# Side-chain replacements in a nanobody against an Inhibitor I9 domain protein

The target is an Inhibitor I9 domain-containing protein from Agaricomycetes, possibly just one domain of it. Its binding site combines strands with neighboring loops and offers aromatic, aliphatic and charged side chains. The binder is a 119-residue nanobody.

Target sequence: MPNKYIVVFKDDVTQEQIDEYARNVDQNGGQVTNRYTDVLKGFAAQITDTQLQTFQSLQGEGIIDYVGVFWASAFGDLHR

Starting nanobody: QVQLVESGGGLVQAGGSLRLSCAASGSILRNNAMGWYRQAPGKQRELVATIDNGGIINYADSVKGRFTISRDNAKNTVYLQMNSLKPEDTAVYYCRHIDWTEEYASSYWGQGTQVTVSS

Computed backbone of the complex, before any changes:
Amino acid sequence: MPNKYIVVFKDDVTQEQIDEYARNVDQNGGQVTNRYTDVLKGFAAQITDTQLQTFQSLQGEGIIDYVGVFWASAFGDLHR
Amino acid sequence: QVQLVESGGGLVQAGGSLRLSCAASGSILRNNAMGWYRQAPGKQRELVATIDNGGIINYADSVKGRFTISRDNAKNTVYLQMNSLKPEDTAVYYCRHIDWTEEYASSYWGQGTQVTVSS
Repeated sequence: MPNKYIVVFKDDVTQEQIDEYARNVDQNGGQVTNRYTDVLKGFAAQITDTQLQTFQSLQGEGIIDYVGVFWASAFGDLHR
Repeated sequence: QVQLVESGGGLVQAGGSLRLSCAASGSILRNNAMGWYRQAPGKQRELVATIDNGGIINYADSVKGRFTISRDNAKNTVYLQMNSLKPEDTAVYYCRHIDWTEEYASSYWGQGTQVTVSS
């Protein structure tokens, strides 16, 4: 069962590029579960280990700002 | 509603070291990351280093081997140890807190701390 991650792209990455990566996730064994278009650009997705390695390789000097593990909350985010 | 307090900036000679701190307070979500960005005059803000709540770390290539990010989860504080500083590292350094839920993702920025590296 693939783990869920947030994938955040750098501000200069176009929405068209982000959408292409999102489609690639869906087509290659993952599942995009939400898209973020306001404060941060990116998506949440269940992704394979191979897809995770690809996104991690794009951090730093690549197009990805941040990749983070999506932890389930026992009480949800309403306890913030 | 996350508040960030940065400290540790200053003036240092090339080759020297500084340690930045950033304490986060307020509504801290389980899903979060903290990090450092910097902006030199006339340039865009760029990533320096990030660390998430699971300890995954990322560095910009220009600082690898010289800067170390670390996190104290009990204090909600992130640190940046900057060694072997170069004049090119001169910038305002901003702390960033990113959090996310299934419904939204948010970003919070500190006010910045000046780092100046003289030759």

Numbering runs sequentially along each chain, rather than following an antibody scheme. Every structure and outcome here is predicted, and none rests on a binding measurement.

At the start, the binder's CDR3 lies across target I6, Y36, L40, Y66 and F70, and forms salt bridges to target K4 and D65. CDR1 meets target F70 and W71, while CDR2 reaches target Q59, Y66 and W71. Each variant is built on and compared with the baseline, the best design so far. Replacements are always in the binder.

## 1. I98M

I98M, in CDR3, is predicted to place the design above the baseline. Isoleucine only grazes target L40, whereas methionine rests against target Y66. Its longer, unbranched side chain probably reaches the ring more easily. M98 joins the baseline.

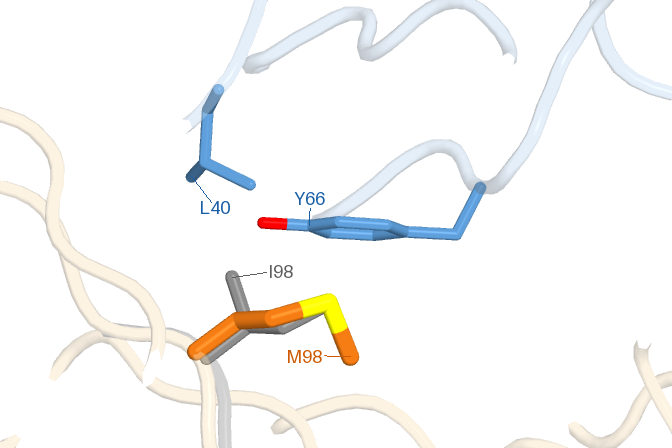
I98M near target L40 and Y66, with the old side chain gray, the new one orange and target residues blue. Only one of the repeated predictions is pictured each time, with dashes for its possible hydrogen bonds; only those that persist from model to model count as bonds in the text.

## 2. N31F

N31F, in CDR1, appears in the model to impair binding severely. Asparagine lies against target F70 and W71 and hydrogen-bonds to the W71 backbone. With phenylalanine, the complex cannot be placed reliably. The ring cannot make that side-chain bond and may be too bulky, despite its aromatic neighbors. N31 stays.

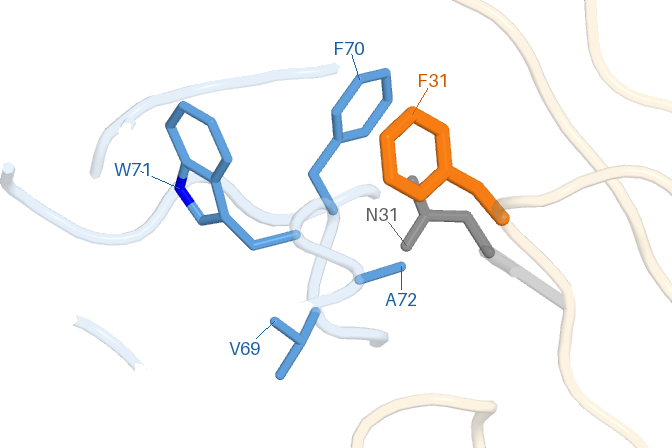
N31F beside target V69, F70, W71 and A72.

## 3. E102T

For the E102T variant, in CDR3, predicted binding is weaker. Threonine preserves the backbone hydrogen bond to target N34 and the contact with target F70, but loses the salt bridge to target K4. Elsewhere, binder T101 gains target D77 and binder W100 leaves target G68. Losing the interaction with the lysine is a plausible cost, and E102 stays.

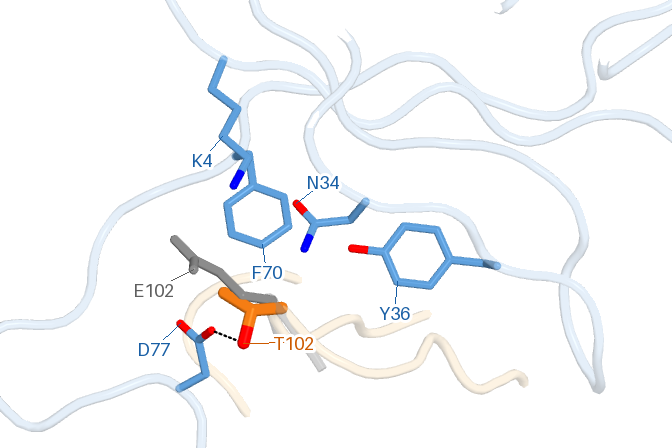
E102T among target K4, N34, Y36, F70 and D77.

## 4. S107T

S107T, in CDR3, is computed to be about level with the baseline. Both residues touch target L40, so the extra methyl group seems to fit without adding anything useful. Serine remains.

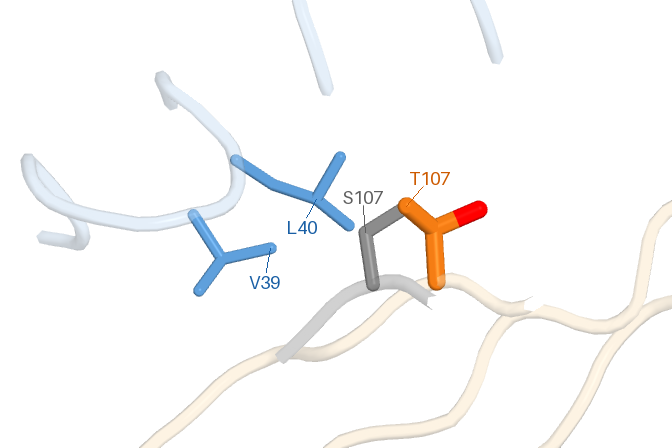
S107T next to target V39 and L40.

## 5. E102Q

E102Q is predicted to impair binding. Glutamine hydrogen-bonds to target K4 and N34 and keeps the backbone bond to N34, but the salt bridge and the contact with target F70 disappear. Binder T101 again gains target D77, and binder W100 loses target G68. The cost could come from charge, altered packing or both. Glutamate is retained.

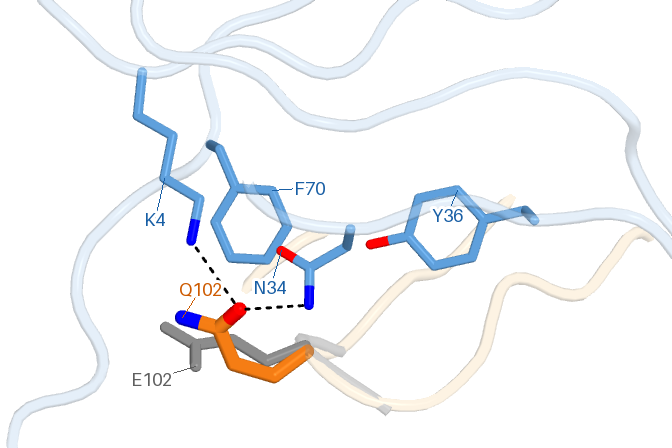
E102Q with target K4, N34, Y36 and F70.

## 6. A105R

For the A105R variant, in CDR3, modelled binding is far worse. Alanine nestles against target Y36 and L40, while arginine yields no dependable bound arrangement. A long, charged side chain probably cannot fit this snug, largely nonpolar spot. A105 stays.

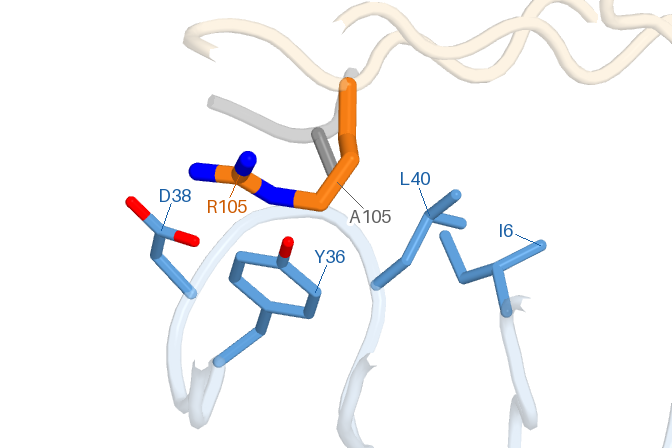
A105R near target I6, Y36, D38 and L40.

## 7. N58R and S106F

Together, N58R in CDR2 and S106F in CDR3 rank above the baseline in prediction. Arginine contacts target Q59, as asparagine does. Serine only brushes target L40, whereas phenylalanine settles against target V39, a suitable nonpolar partner. Binder N53 also gains a hydrogen bond to target W71, while binder W100 loses target G68. Neither replacement can be credited alone, and both enter the baseline.

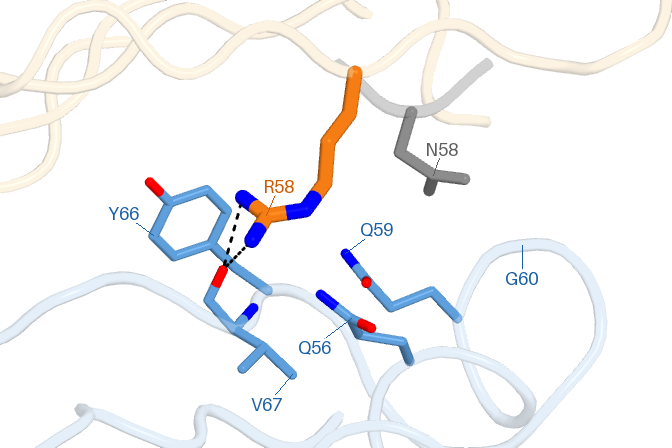
N58R with target Q56, Q59, G60, Y66 and V67.

## 8. T101S

T101S, in CDR3, appears to leave predicted binding about the same. Either residue hydrogen-bonds to target Y36 through its backbone, which may explain why the methyl group is dispensable. Binder D52 and I56 pick up target W71, and binder M98 loses a contact with target L40. T101 is kept.

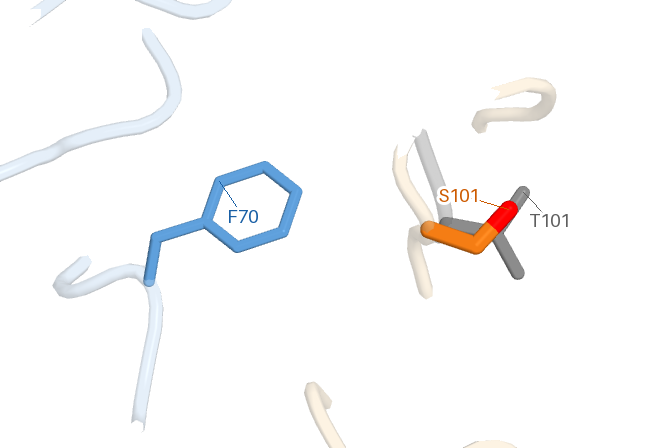
T101S near target F70.

## 9. E102Q

For E102Q on the updated baseline, the interface is expected to bind about as well as before. The salt bridge to target K4 again becomes a hydrogen bond, and the contact with target F70 goes. The backbone bond to target N34 persists, and glutamine now also bonds to the backbone of target T33, perhaps compensating. Compared with variant 5, this suggests that the charge's value depends on context. E102 remains.

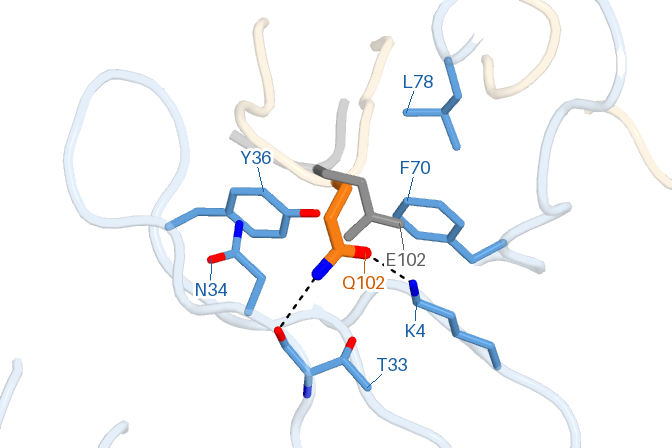
E102Q amid target K4, T33, N34, Y36, F70 and L78.

## 10. W100F

W100F, in CDR3, is predicted to fall below the baseline. Phenylalanine keeps tryptophan's contacts with target I6, Y66 and F70 and adds target V8 and L40, but binder F106 loses target V39. The smaller ring may sit differently and disturb the loop, so touching more residues need not mean a better fit. W100 stays.

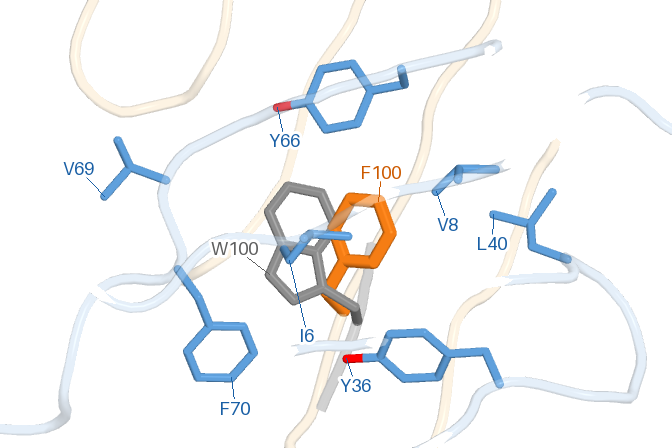
W100F surrounded by target I6, V8, Y36, L40, Y66, V69 and F70.

## 11. F106P

F106P appears to weaken modelled binding. Phenylalanine leans on target V39, while proline makes no lasting contact. Binder N31 loses packing against target W71, and binder M98 loses target L40. New contacts from binder D52 and I56 to target W71, and from binder W100 to target G68, seem not to compensate. Both the missing ring and proline's constrained backbone could matter. F106 is retained.

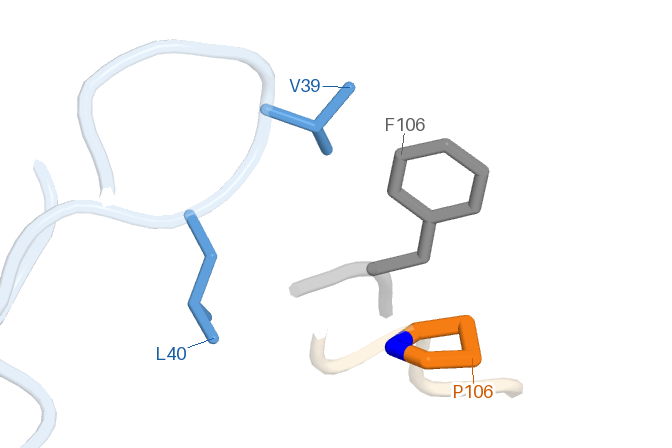
F106P beside target V39 and L40.

## 12. D99E

For the D99E variant, in CDR3, predicted binding is stronger. Neither acidic residue consistently touches the target. Binder D52 gains a hydrogen bond and packing with target W71, which binder I56 also reaches, while binder N31 and E102 lose packing against target W71 and F70, respectively. Similar gains occur in variants 8 and 11 without benefit, so the contacts do not explain this result. E99 joins the baseline.

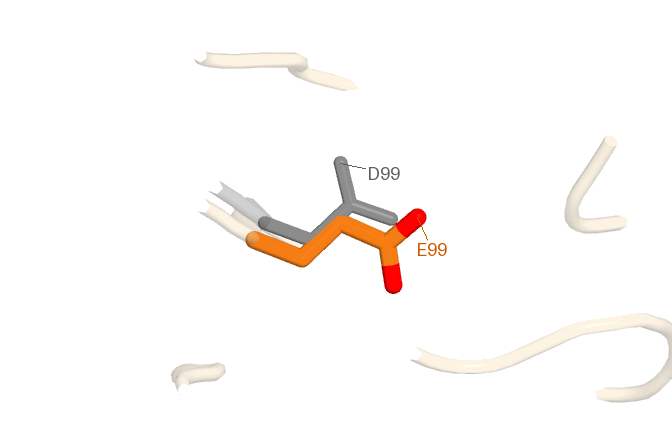
D99E, with no target residue close enough to be drawn.

## 13. R58L and S107Q

R58L and S107Q together are computed to rank below the baseline. Leucine still meets target Q59, and glutamine adds target V39 to serine's contact with target L40. Binder N31 and E102 recover their aromatic packing partners, but binder D52 loses target W71 and binder R30 loses target S73. Nonpolar leucine beside a polar residue, or polar glutamine beside nonpolar ones, could be responsible. Neither is carried forward.

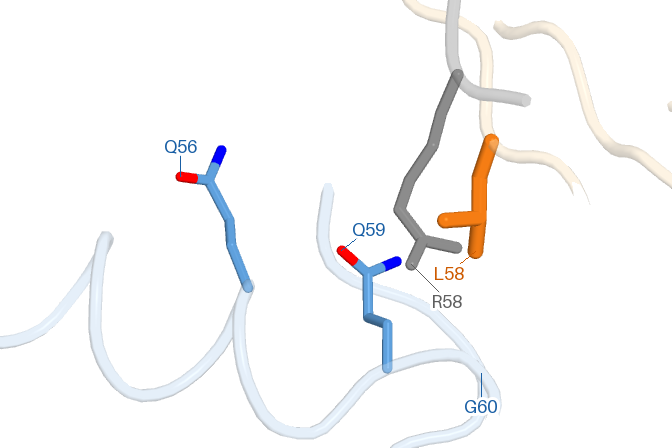
R58L near target Q56, Q59 and G60.

## 14. Y104K

Y104K, in CDR3, appears to have little effect on predicted binding. Tyrosine and lysine both merely skim target Y36, suggesting that this side chain contributes little. Y104 stays.

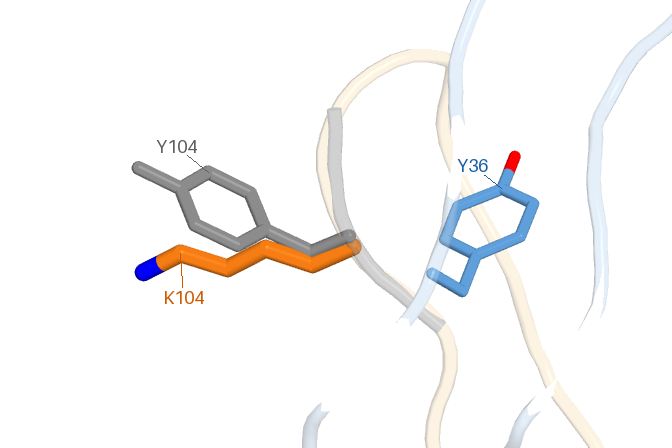
Y104K next to target Y36.

## 15. E102H

For the E102H variant, expected binding is worse. Histidine keeps the backbone bond to target N34, adds one to target Y36 and touches target F70, but offers target K4 a hydrogen bond in place of the salt bridge. Binder R30 shifts from target S73 to target G76. The mostly neutral ring may suit the lysine less well than a flexible carboxylate. E102 is kept.

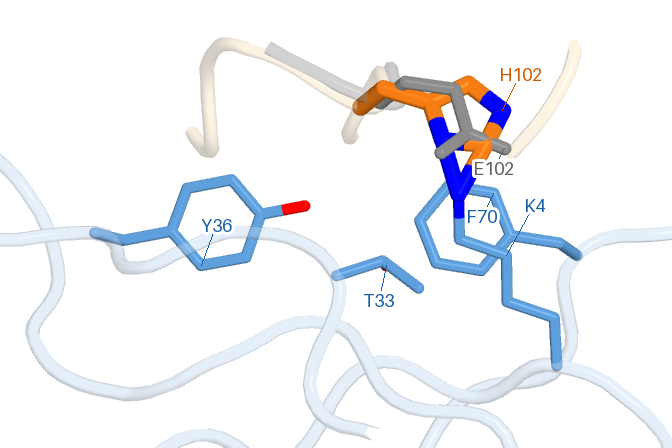
E102H with target K4, T33, Y36 and F70.

## 16. Y104V

Y104V is predicted to be roughly level with the baseline. Valine, like tyrosine, has only marginal contact with target Y36. Aromatic, charged and small nonpolar residues fare alike here, as expected at an interface's edge. Tyrosine remains.

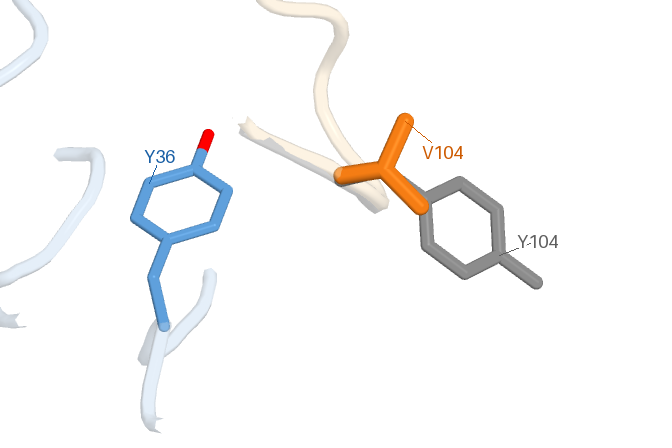
Y104V next to target Y36.

## What this target wants from a binder

The best design carries N58R, I98M, D99E and S106F. It is predicted to bind far better than the starting nanobody, although its modelled interface is only moderately certain.

Final nanobody: QVQLVESGGGLVQAGGSLRLSCAASGSILRNNAMGWYRQAPGKQRELVATIDNGGIIRYADSVKGRFTISRDNAKNTVYLQMNSLKPEDTAVYYCRHMEWTEEYAFSYWGQGTQVTVSS

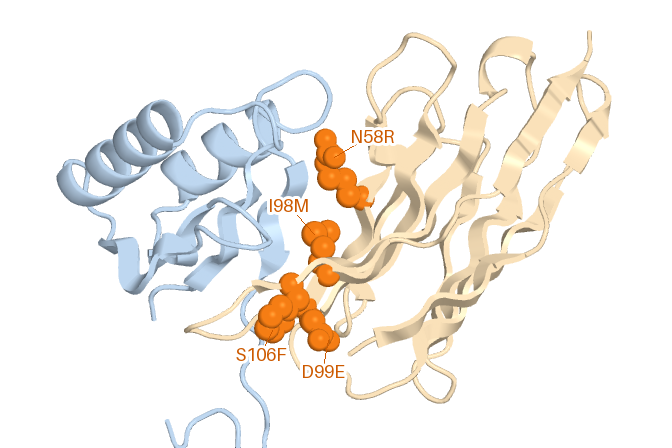
The whole final complex, with the target pale blue, the binder pale orange and side chains that differ from the start as orange spheres.

The predictions favor a nonpolar CDR3 surface with side chains of the appropriate size: methionine at binder 98 against target Y66, tryptophan at 100 against target I6, Y66 and F70, and small alanine at 105 against target Y36 and L40. Phenylalanine at binder 106 covers target V39, though its gain is seen only together with R58, beside target Q59.

Among polar residues, they favor binder N31, bonded to the backbone of target W71, and binder E102, paired with target K4. Glutamine matches that glutamate in only one context. Glutamate is also preferred at binder 99, for unclear reasons. Binder Y37 and R96 engage target D65 throughout the successive baselines, but no replacement tests them.

Binder positions 101 and 107 accept serine or threonine, and 104 tolerates varied chemistry. The predictions argue most strongly against bulky residues such as phenylalanine at binder 31 and arginine at 105. They also disfavor phenylalanine at 100, threonine or histidine at 102, proline at 106, and the combination of L58 with Q107.